Q: What are the two sequences?

A: The target is a ubiquitin-like domain-containing protein from Blepharisma stoltei, possibly just one domain of it: MRITIEPERTLGIEAISVDPNYDDTIENVMCLISLKITTVSSSELELIYNGRLLPLSTTLDKQNIREGHTLQLKRRRTSCCTLL

The starting binder is a nanobody: QVQLVESGGGSVQAGGSLRLSCAASGYAVSDFNVGWFRQAPGKEREGVAALVSRTGRTYYADSVKGRFTVSLDNAKNTVYLQMNSLKPEDTALYYCAAIIITPTPGGGINYADYWGQGTQVTVSA

A model of the two together, with the target as the first chain:
Amino acid sequence: MRITIEPERTLGIEAISVDPNYDDTIENVMCLISLKITTVSSSELELIYNGRLLPLSTTLDKQNIREGHTLQLKRRRTSCCTLL
Amino acid sequence: QVQLVESGGGSVQAGGSLRLSCAASGYAVSDFNVGWFRQAPGKEREGVAALVSRTGRTYYADSVKGRFTVSLDNAKNTVYLQMNSLKPEDTALYYCAAIIITPTPGGGINYADYWGQGTQVTVSA
Repeated sequence: MRITIEPERTLGIEAISVDPNYDDTIENVMCLISLKITTVSSSELELIYNGRLLPLSTTLDKQNIREGHTLQLKRRRTSCCTLL
Repeated sequence: QVQLVESGGGSVQAGGSLRLSCAASGYAVSDFNVGWFRQAPGKEREGVAALVSRTGRTYYADSVKGRFTVSLDNAKNTVYLQMNSLKPEDTALYYCAAIIITPTPGGGINYADYWGQGTQVTVSA
């Protein structure tokens, strides 16, 4: 299936499309993204869908992510959370 | 501490084959995800292939699909990139990179990434 990855504005990266399998985990999708987005390490990034962080172990199927859907790619905020 | 060393680069004529190796130390290769990347002079780095250790799934850039294959040798703690039907446009410095994902005692996940120094591949017409 084809999905769109929309990076947050601060990443300075254009949106990309990837073609994951229905039963791919979010970890699998992050590896797909790393082939197309090489200016930022995937270890610094996280995926958001409908305002929720996608855990690496869940699948696109379990999250009801389907053909044509858009996921948000954001910089991981682990160290930023210590400021709150 | 994980260290990654690429080897197997060299010069070859178009249509030839090479196998790159990414030897890891300090961590088992079966415990991390590996990506292969390349950069030619004057070009941006591009992703070539990835292996996801947890699922065994492989992903390839469209430009190499059907010609390149990623594989894992646990006994040698090494990931390979088999490159067949090489073209002059495959000429680049090839890197392997690893993303290690470890659970924390608090239920979170730590990420760490490591890069090799690269190995040169040159394909002549």

Numbering is sequential along each chain, not an antibody scheme. All structures and binding effects here are computational predictions, not measurements.

Q: Where does the nanobody sit?

A: On a helical stretch of the target that includes E27, N28, C31, S34 and L35. Acidic D23 and D24 lie on one side, with T38, the strand around S43, L56 and R76 extending the site. Each round makes one binder substitution in the baseline, the best design so far.

Q: What does V52K do in CDR2?

A: V52 packs against target N28 and C31. Lysine is predicted to be strongly deleterious. No reliable pose emerges, perhaps because a long, charged side chain cannot fit against the helix here.

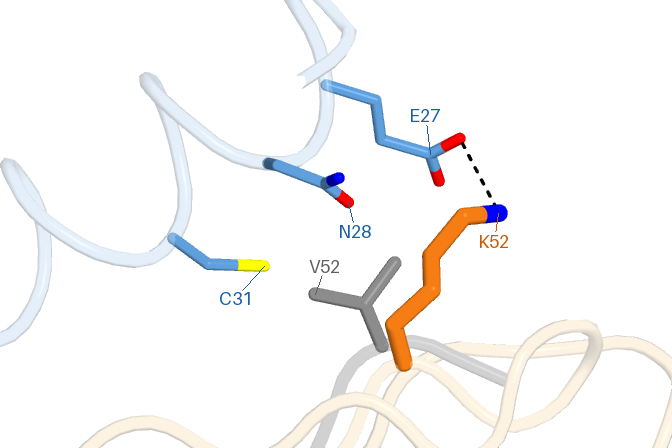
V52K near target E27, N28 and C31, with the old side chain gray, the new one orange and target residues blue. Each close-up shows one of several predicted models, with close polar atoms joined by dashes; only those that persist from model to model count as bonds in the text.

Q: And I101L, in CDR3?

A: I101 rests on target E27 and L56. The predicted effect is neutral, so the baseline stays. Leucine keeps only E27, but binder I109 picks up L56, which may compensate.

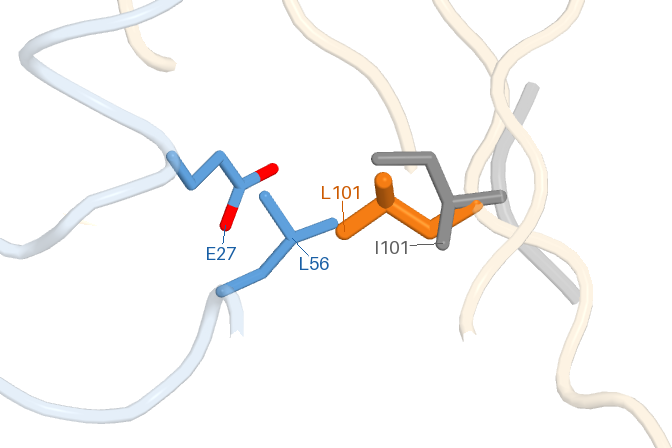
I101L with target E27 and L56.

Q: How does T55I fare in CDR2?

A: T55 hydrogen-bonds to target N28, and replacing it with isoleucine is predicted to be deleterious. The new side chain only grazes N28 and the pose moves. Losing the hydroxyl probably costs a useful polar contact.

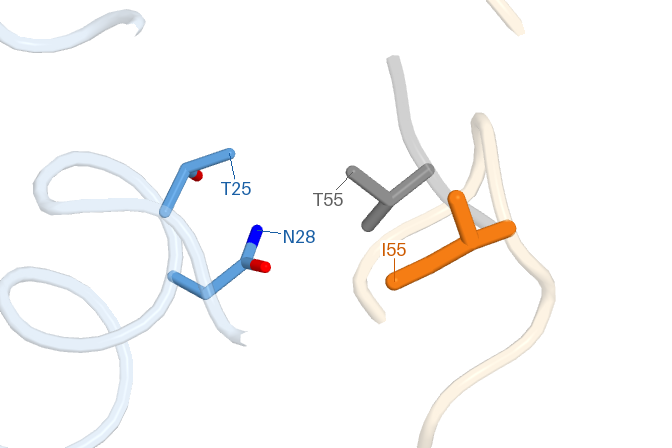
T55I beside target T25 and N28.

Q: What about T55D?

A: It replaces the same threonine bonded to target N28. Aspartate is predicted to be beneficial and enters the baseline. It keeps the hydrogen bond, and binder Y59 adds another to N28. A short carboxylate may be a better partner for that amide.

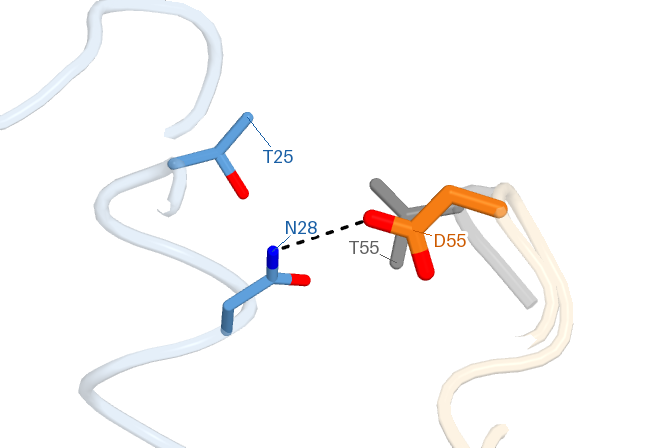
T55D beside target T25 and N28.

Q: What happens with V52T?

A: In this baseline, V52 touches target E27, N28 and C31. The prediction is neutral. Threonine gives up E27, retains the other two and hydrogen-bonds to N28. Its valine-like shape probably preserves the fit, with no net gain from the bond.

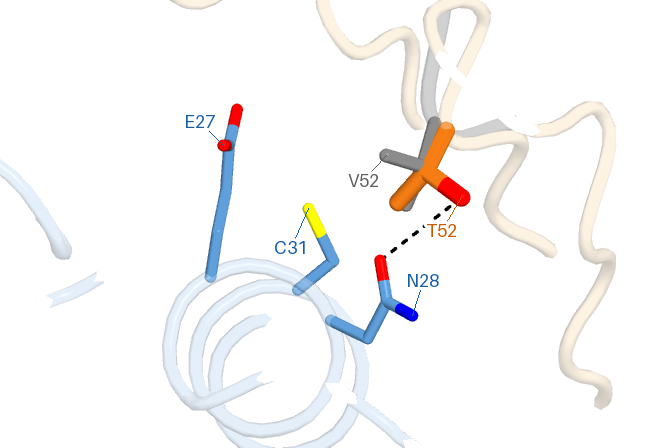
V52T with target E27, N28 and C31.

Q: And N33L, in CDR1?

A: N33 hydrogen-bonds to target E27 and lies against C31. The substitution is predicted to be deleterious. Leucine merely packs on E27, while binder Y59 takes up C31 and loses its bond to N28. The missing polar contacts are a plausible cause.

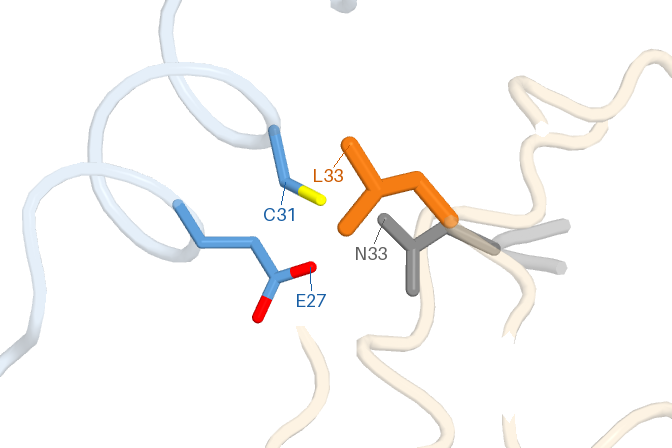
N33L with target E27 and C31.

Q: What does Y111R do in CDR3?

A: Y111 initially contacted target S43, L56 and R76, but in this baseline only brushes S43. Arginine is predicted to be beneficial and is carried forward. It makes just glancing contact with target S34, I37 and T38. Elsewhere, binder I99 gains S34, and binder I101 and P103 reach R76, though hydrogen bonds to target E27 and T38 disappear. The benefit may come from CDR3 settling differently once the ring is gone.

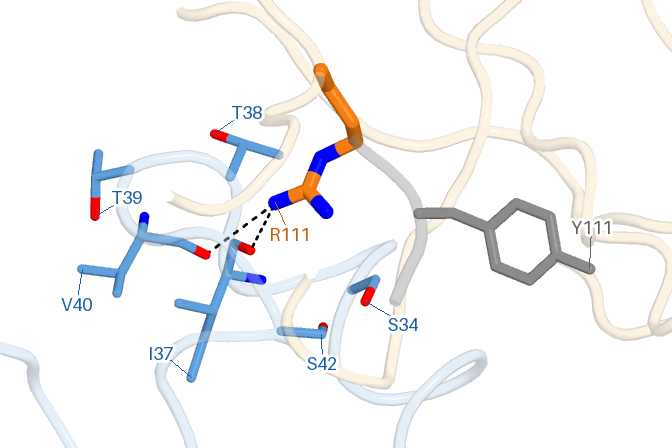
Y111R with target S34, I37, T38, T39, V40 and S42, the old binder overlaid on the new pose.

Q: And its neighbor, with N110S?

A: N110 has no consistent contact with the target. Serine is predicted to be neutral. It scarcely reaches target S41, so there seems little to gain or lose.

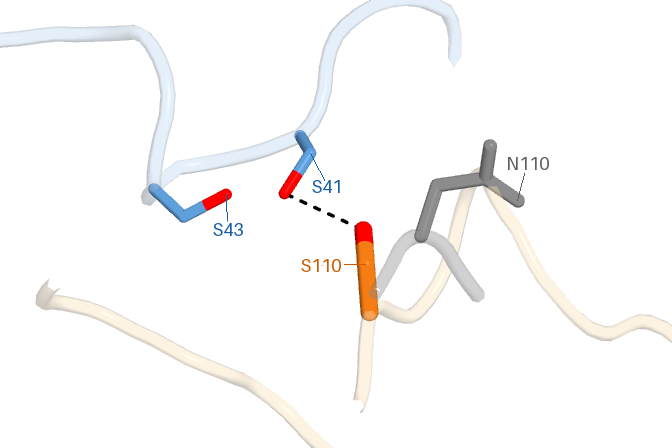
N110S near target S41 and S43.

Q: How does A50R fare in CDR2?

A: A50 sits against target L35. The predicted effect is strongly deleterious. Arginine packs on target C31 and L35 and hydrogen-bonds to S34, but the pose shifts, with binder Y59 losing its packing on D24 and binder I99 losing S34. Despite the new contacts, it probably demands more room than the site offers.

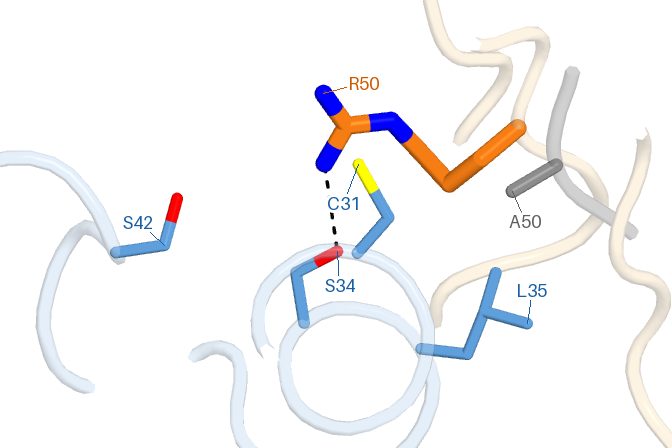
A50R with target C31, S34, L35 and S42.

Q: What about P103D, in CDR3?

A: P103 leans on target R76. Aspartate comes out neutral in the prediction. It touches target L56 instead of forming a salt bridge with R76. Binder I101 loses its backbone bond to R76 while bonds to target E27, T38 and S42 appear, apparently an even trade.

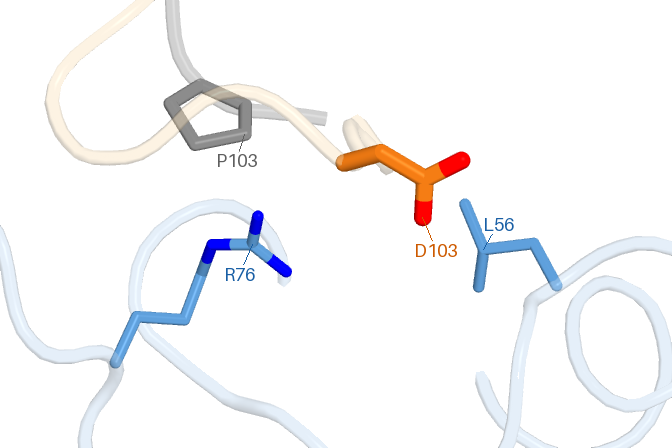
P103D with target L56 and R76, the old binder overlaid on the new pose.

Q: And R57L, in CDR2?

A: R57 forms salt bridges with target D23 and D24. Leucine is predicted to be deleterious. It hardly touches target D24 and N28, and the acidic pair loses its positive partner, which likely explains the result.

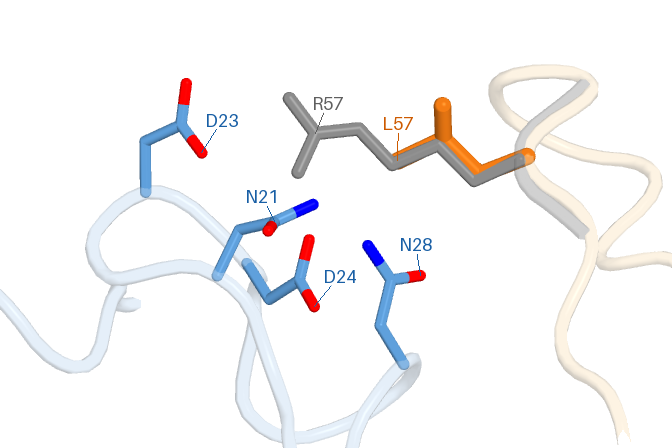
R57L with target N21, D23, D24 and N28.

Q: What does I99W do in CDR3?

A: I99 packs against target S34. A deleterious effect is predicted. Tryptophan still touches S34 and some contacts appear elsewhere, but binder I100 loses its backbone bond to target S43 and binder I101 leaves M30. The large ring may disturb the adjoining loop.

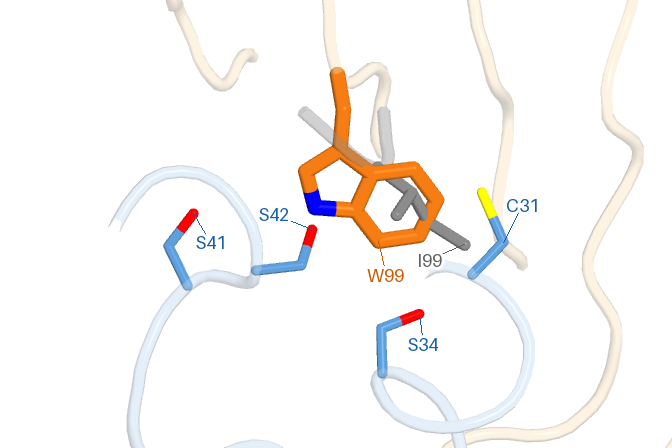
I99W with target C31, S34, S41 and S42.

Q: What happens with V52I?

A: V52 now rests on target C31. Isoleucine is predicted to be deleterious. It keeps that contact, and binder F37 gains target L35, so the contacts don't explain the loss. Taken with lysine and threonine, it suggests a space no larger than valine.

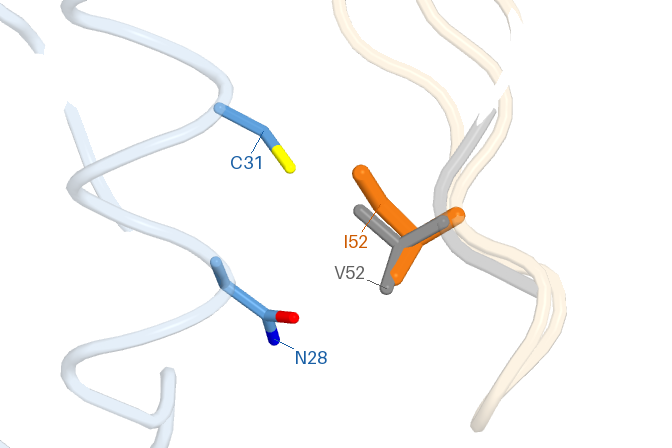
V52I with target N28 and C31.

Q: And D55W?

A: D55 hydrogen-bonds to target N28. The substitution is predicted to be deleterious. Tryptophan bonds to target T25 and E27 and packs on T25 and N28, but the pose moves and CDR3 loses bonds to target S43 and R76. Like isoleucine, it makes no hydrogen bond to N28, which appears to matter here.

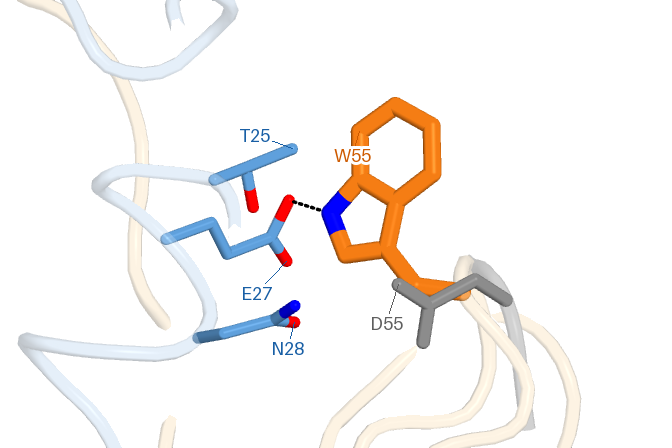
D55W with target T25, E27 and N28.

Q: How does D113L fare in CDR3?

A: D113 began with hydrogen bonds to target S41 and S43, but has no stable contact in this baseline. Leucine is predicted to be beneficial and joins the baseline. It packs on target T38 in a shifted pose, where binder F37 gains S34 and L35, binder P103 moves from R76 to L56, and backbone bonds to S43 and R76 are lost. Those same changes accompanied D55W, so the likelier reason is local: an unpaired charge gives way to nonpolar packing.

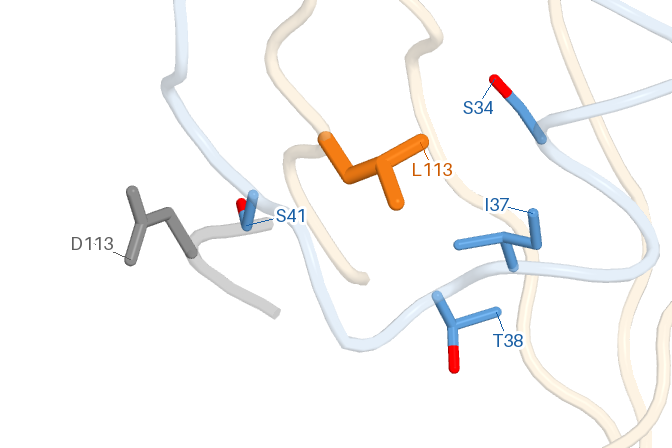
D113L with target S34, I37, T38 and S41, the old binder overlaid on the new pose.

Q: What about G106W, in CDR3?

A: The backbone of G106 hydrogen-bonds to target R76. Tryptophan is predicted to be neutral. It lies against target E44 and R76, while binder T104 and P105 lose their bonds to those residues. The added packing seems only to offset the lost bonds.

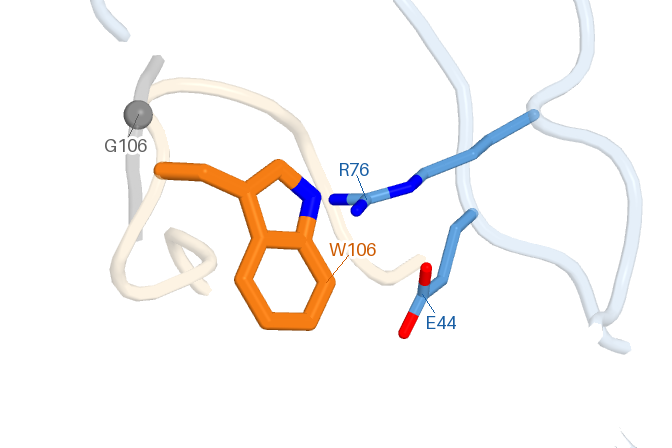
G106W with target E44 and R76.

Q: And R111L?

A: In this baseline, R111 packs on target M30 and hydrogen-bonds to S34 and the backbone of I37 and V40. Its own backbone pairs with target S42 and S43. The predicted effect is neutral, and arginine stays. Leucine keeps the backbone pairing and packs on target S34 and L45, though binder I99 loses S34. The pairing may matter more than the charge.

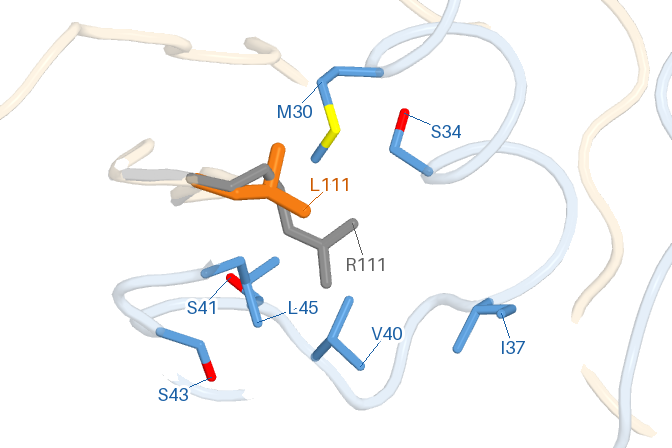
R111L with target M30, S34, I37, V40, S41, S43 and L45.

Q: Which design is best overall?

A: The one carrying T55D, Y111R and D113L, which has a confidently modelled interface and is predicted to bind far better than the start: QVQLVESGGGSVQAGGSLRLSCAASGYAVSDFNVGWFRQAPGKEREGVAALVSRDGRTYYADSVKGRFTVSLDNAKNTVYLQMNSLKPEDTALYYCAAIIITPTPGGGINRALYWGQGTQVTVSA

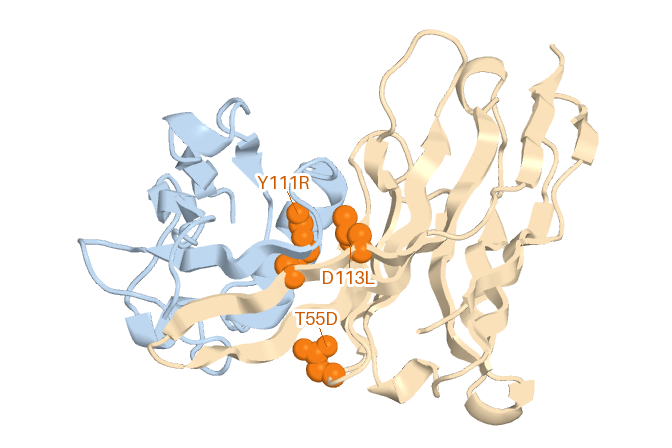
The final complex, with the target pale blue, the binder pale orange and side chains that differ from the start as orange spheres.

Q: What does this target want from a binder?

A: Around its helix, the predictions favor compact side chains and matched polar groups. That means alanine at binder 50 against target L35, valine or threonine at 52 against C31, and asparagine at 33 for E27. Target N28 is best served by a short hydrogen-bonding residue at binder 55, with aspartate ahead of threonine, and target D23 and D24 by arginine at 57.

In CDR3, they favor leucine at 113 against target T38, and arginine or leucine at 111, where the backbone pairs with target S42 and S43. Binder positions 101, 103, 106 and 110 tolerate the substitutions tried without gain. The predictions argue against extra bulk at binder 50, 52, 55 and 99, and against replacing the polar groups at 33, 55 and 57 with hydrophobic ones.